Substitutions in a minibinder against a bacterial tetratricopeptide repeat protein

The target was a bacterial tetratricopeptide repeat protein, or possibly one domain of it. Its site lay mainly in the first half of the sequence, on a surface formed by helices and adjoining loops.

Target sequence: MIRMYYPGLLGLVLLAGCRTAPVTQAPLTAVNTRLALGDAYLHAGHYDAARYHYDRVLKVQSQHTVALTGMALAAKCDQQPEIAEKYLNLAVNSPSGSDTVVQYVSAYPCLPDNSL

Starting minibinder, 73 residues: QSKHEKRIERYFKEAREKFNQLLATGKATKDQLLEVLTKFLDQIMEVYEEGGEVDEEEVEYINQSILKAIRAL

Every complex described here was modelled, so both structures and outcomes were predictions rather than measurements. Each mutant was made from the running best, initially the starting design, and compared with it. All substitutions were in the binder.

1. L41Q, in helix 2, greatly improved the modelled interface. Leu41 had rested against the target's Thr33 and Leu37, whereas Gln41 kept only Thr33. The binder also shifted: its Leu37 met target Thr33, its Thr38 hydrogen-bonded to target His53, and its Asp42 settled against target Tyr52, although its Met45 left target Arg34. The gain may have come from this repositioning more than from the glutamine's own contact. L41Q was carried forward.

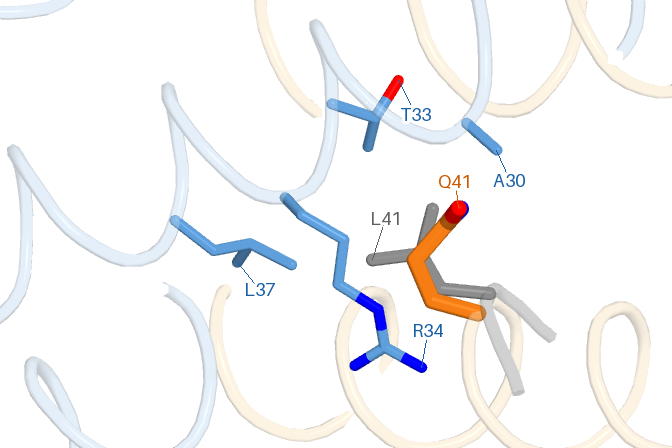
L41Q, with the old side chain in gray, the new one in orange, and target Ala30, Thr33, Arg34 and Leu37 in blue. Each close-up shows one of several predicted models, with close polar atoms joined by dashes; the discussion ignores those that don't recur across predictions.

2. With E60T, in helix 3, the modelled interface deteriorated sharply. Glu60 had lain against target Thr29, and the mutant could not be placed on the target with confidence. That modest original contact did not explain so large a loss.

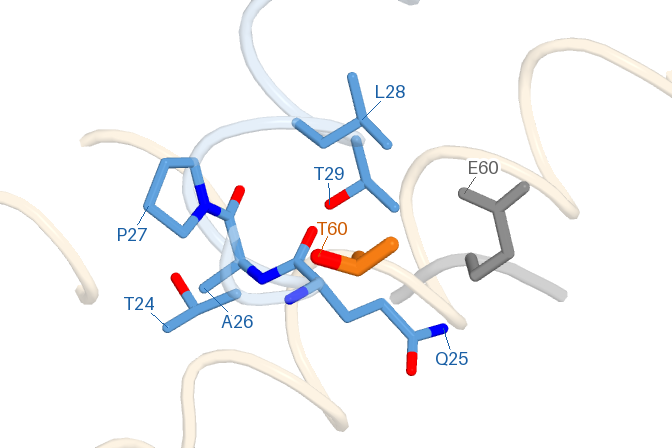
E60T overlaid on the earlier pose, beside target residues Thr24 to Thr29.

3. E56K and L67F, both in helix 3, together made the modelled interface much worse. Glu56 had contacted target Ala26, while the oppositely charged Lys56 only grazed target Thr29. Phe67 kept the leucine's contact with target Ala36 and also reached target Leu37. Either the charge reversal or the bulkier ring could have been responsible, and neither was kept.

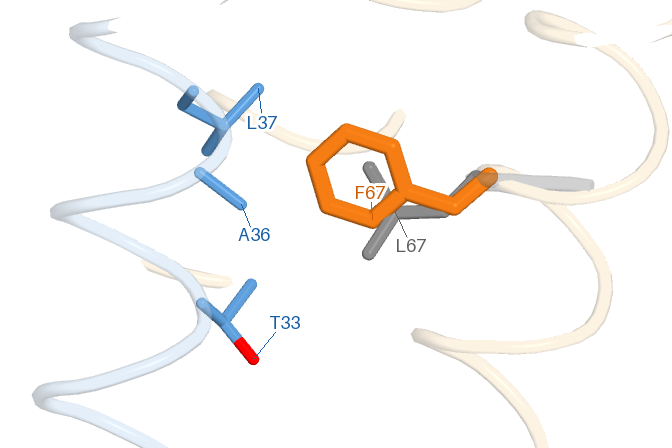
L67F near target Thr33, Ala36 and Leu37, with the old binder overlaid on the new pose.

4. Combining D42L in helix 2 with R71K in helix 3 caused a severe deterioration, leaving no reliable model of the complex. Asp42 had formed a salt bridge with target Arg34 and had both touched and hydrogen-bonded to target Tyr52. Binder Arg71 had no consistent partner. Since leucine could supply neither polar interaction, D42L was the likelier cause, though the pair did not isolate it.

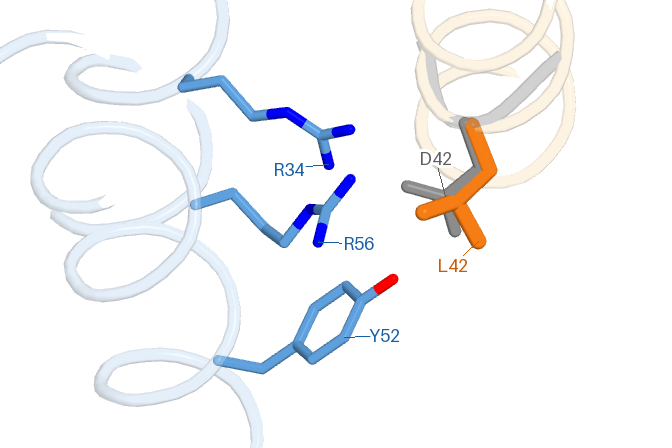
D42L overlaid on the earlier pose, with target Arg34, Tyr52 and Arg56.

5. When Q41W and E56F were introduced together, the modelled interface deteriorated greatly. Gln41 had touched target Thr33 and Glu56 target Ala26, but the mutant's placement was too uncertain to assign new contacts. A large ring may have been hard to accommodate, though the effects of the two substitutions could not be separated.

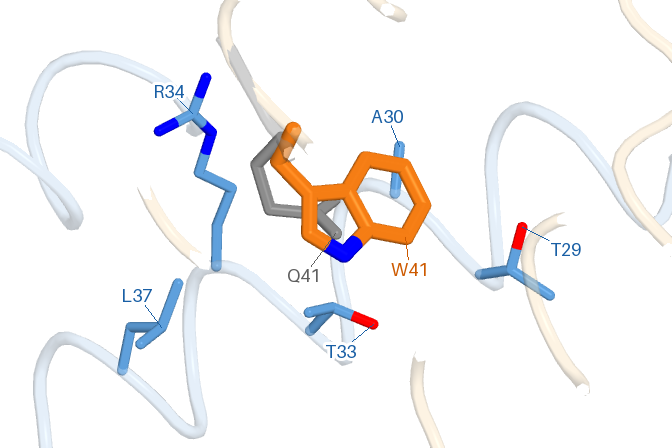
Q41W overlaid on the earlier pose, among target Thr29, Ala30, Thr33, Arg34 and Leu37.

6. I8V in helix 1 and Q41I in helix 2 improved the modelled interface. Neither side chain at binder position 8 engaged the target steadily. Where Gln41 had met only target Thr33, Ile41 fitted against Ala30, Thr33 and Arg34, and binder Met45 gained contact with target Ala30. Isoleucine's branched shape plausibly suited the methyl groups and other nonpolar atoms of this patch. Hydrophobicity alone was an unlikely explanation, given leucine's earlier showing, and a contribution from I8V could not be excluded. Both substitutions entered the running best.

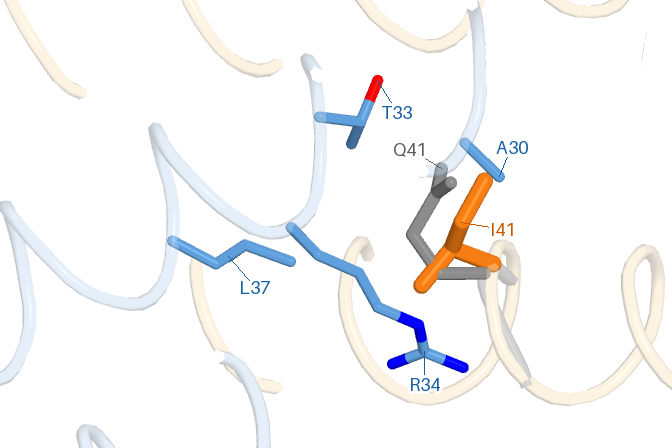
Q41I beside target Ala30, Thr33, Arg34 and Leu37, with the old binder overlaid on the new pose.

7. E60W left the modelled interface essentially unchanged. Tryptophan leaned on target Thr29 as glutamate had, and its larger surface found no additional partner. The acidic group thus appeared dispensable here, but the running best retained Glu60.

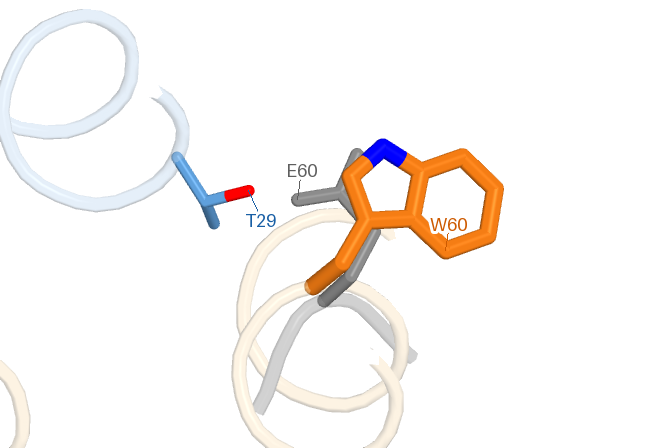
E60W next to target Thr29.

8. After E57M, in helix 3, the modelled interface held level. Neither glutamate nor methionine made lasting contact with the target, so the added hydrophobic surface presumably had nothing to cover. The substitution was set aside.

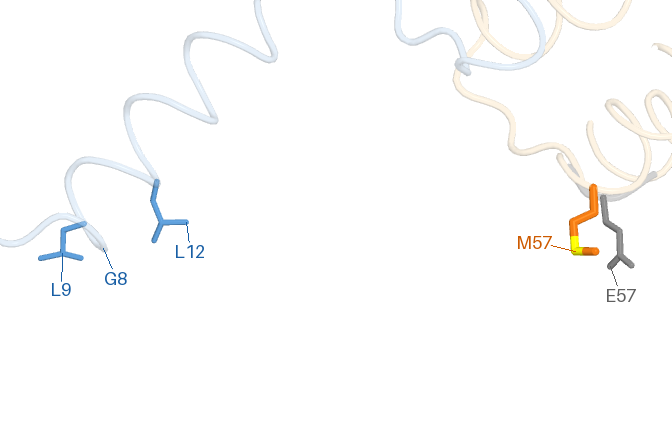
E57M with target Gly8, Leu9 and Leu12.

9. D42G brought a steep deterioration of the modelled interface. Glycine lost the aspartate's salt bridge to target Arg34 and its hydrogen bond and packing with target Tyr52, and the binder adopted a different pose. This suggested that Asp42 anchored helix 2, although glycine might also have loosened the helix itself.

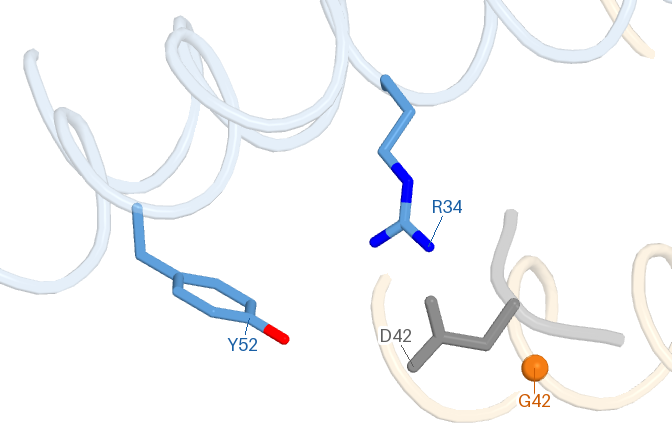
D42G with target Arg34 and Tyr52.

10. M45Q, in helix 2, made no appreciable difference to the modelled interface. Methionine had rested on target Ala30, while glutamine instead hydrogen-bonded to target Arg34. A nonpolar contact seemed to have been exchanged for a polar one of similar worth, and Met45 stayed.

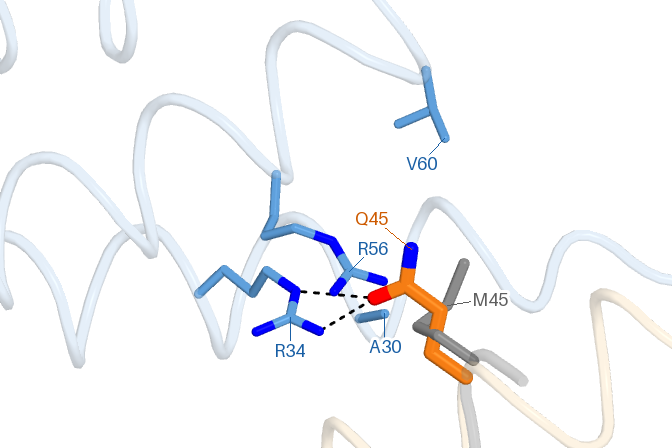
M45Q among target Ala30, Arg34, Arg56 and Val60.

11. With D42S, the modelled interface deteriorated markedly. Serine kept none of the aspartate's interactions with target Arg34 and Tyr52. The binder shifted, its Thr38 losing hydrogen bonds to target Tyr41 and His53 and its Leu37 leaving target Thr33. New packing, including binder Lys30 against target Ala44, did not compensate. Taken with the glycine result, this pointed to a need for aspartate's charge and reach, which a small hydroxyl-bearing side chain lacked.

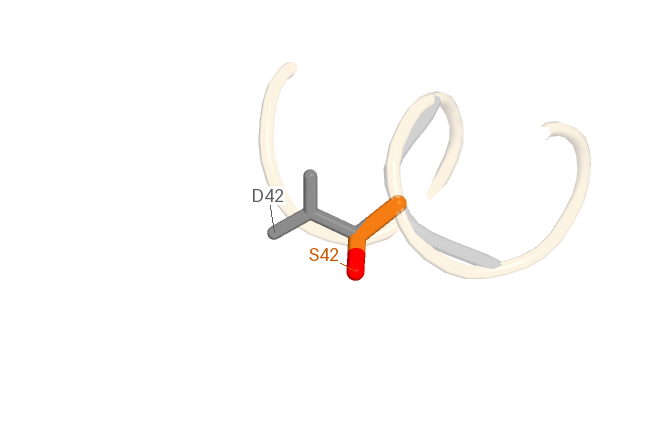
D42S, with the old binder overlaid on the new pose and no target residue near enough to draw.

12. L67Y made the modelled interface far worse. Tyrosine contacted target Ala36 as leucine had, but binder Thr38 lost its hydrogen bond to target Tyr41. The larger ring may have disturbed the seating of neighbouring helix 2. That reading also fitted the earlier mutant containing Phe67, and leucine was retained.

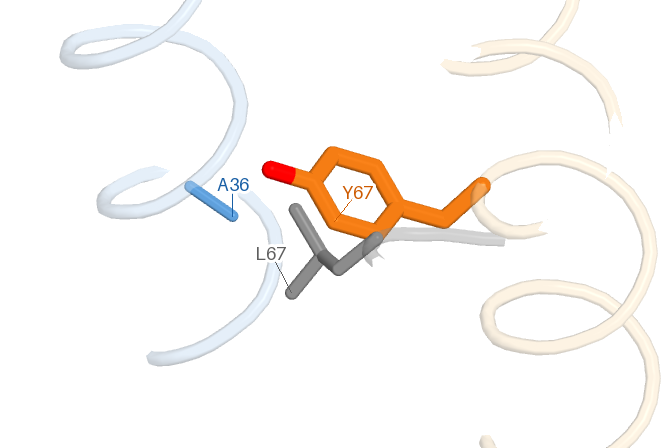
L67Y beside target Ala36.

13. E49D, in helix 2, neither improved nor worsened the modelled interface noticeably. Glu49 had formed a salt bridge with target Arg56, which aspartate, one methylene shorter, scarcely reached. Meanwhile, binder Glu56 gained a hydrogen bond to target Thr29. Either this offset the loss or the bridge had contributed little. Glu49 remained in the running best.

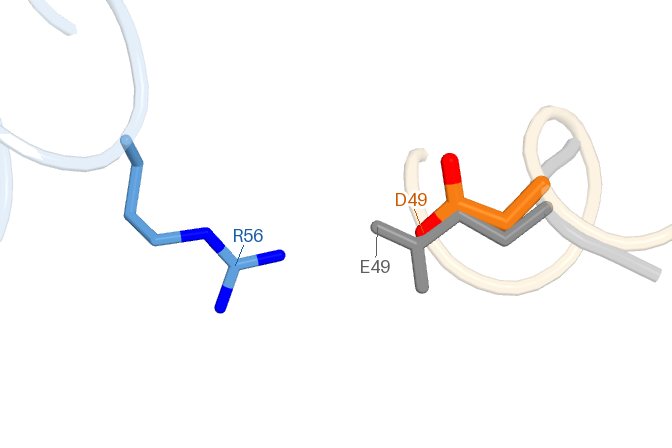
E49D with target Arg56.

14. On substitution of E56W, the modelled interface improved. Glu56 had only brushed target Gln25 and Ala26 in the running best, whereas tryptophan lay against Ala26 and Thr29. The backbone of binder Leu34 also gained a hydrogen bond to target Tyr41. The broad indole ring probably covered the small alanine and threonine side chains better than a flexible, charged glutamate could. E56W was carried forward.

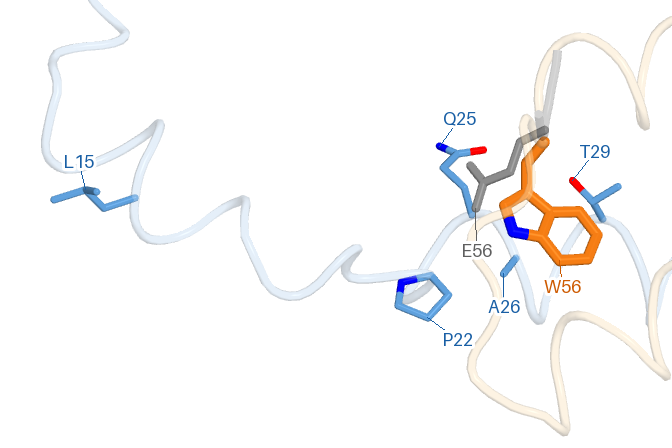
E56W with target Leu15, Pro22, Gln25, Ala26 and Thr29.

15. D31S, in helix 2, left the modelled interface about as good as before. Asp31 had touched and hydrogen-bonded to target His46. Serine instead met target Leu116, as did binder Leu34, and the hydrogen bonds from binder Leu34 and Thr38 to target Tyr41 disappeared. The new packing may have balanced these losses. The result also cautioned against blaming the L67Y outcome solely on the lost Thr38 bond. Asp31 was kept.

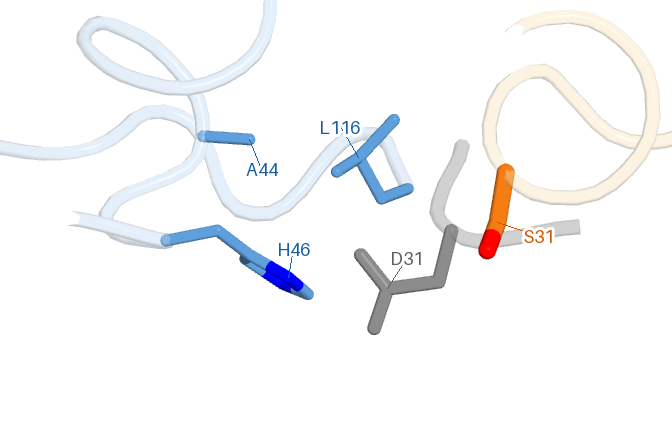
D31S near target Ala44, His46 and Leu116.

16. E60S had little effect on the modelled interface and was not adopted. Glutamate by now only skimmed target Thr29, and serine did the same. With both large tryptophan and small serine tolerated, the earlier loss might have reflected threonine's branching within a helix or the different design in which it was tested. The contacts did not settle this.

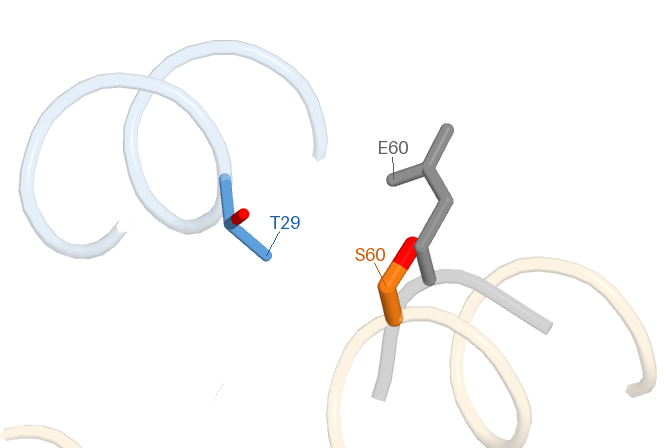
E60S beside target Thr29.

The best design overall was mutant 14, which carried I8V, L41I and E56W relative to the start and had a far better predicted interface.

Final sequence: QSKHEKRVERYFKEAREKFNQLLATGKATKDQLLEVLTKFIDQIMEVYEEGGEVDWEEVEYINQSILKAIRAL

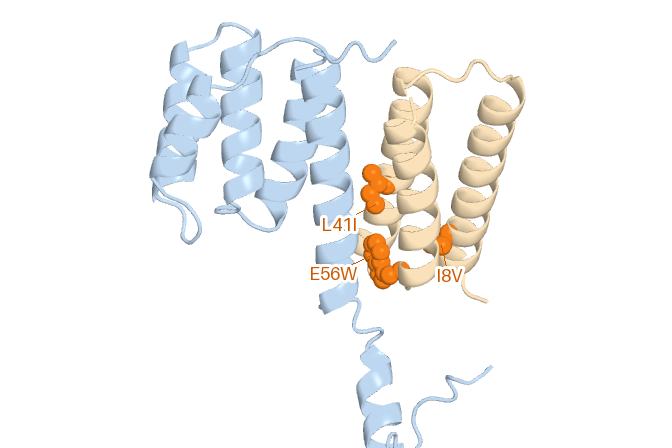
The final complex, with the target in pale blue, the binder in pale orange, and side chains that differ from the start as orange spheres.

Against this target, the predictions favored a binder seated mainly through helix 2. The clearest requirement was aspartate at binder position 42, paired with target Arg34 and Tyr52. Beside it, the best design had a compact, branched isoleucine at 41 against target Ala30 and Thr33. Binder Leu34 and Leu37 added packing, Thr38 hydrogen-bonded to target Tyr41 and His53, and Asn63 in helix 3 hydrogen-bonded to target Thr33, though none of these was varied. Helix 3 did best with a broad tryptophan at 56 over target Ala26 and Thr29, and an aliphatic leucine at 67 against target Ala36.

Binder positions 31, 45, 49 and 57 tolerated the alternatives tried, and 60 accepted tryptophan or serine. The predictions disfavored removing the carboxylate at 42, placing an aromatic ring at 67 and, in the designs where they were tested, using leucine at 41 or threonine at 60. Tryptophan at 41 and lysine or phenylalanine at 56 remained suspect, having been tried only alongside another substitution.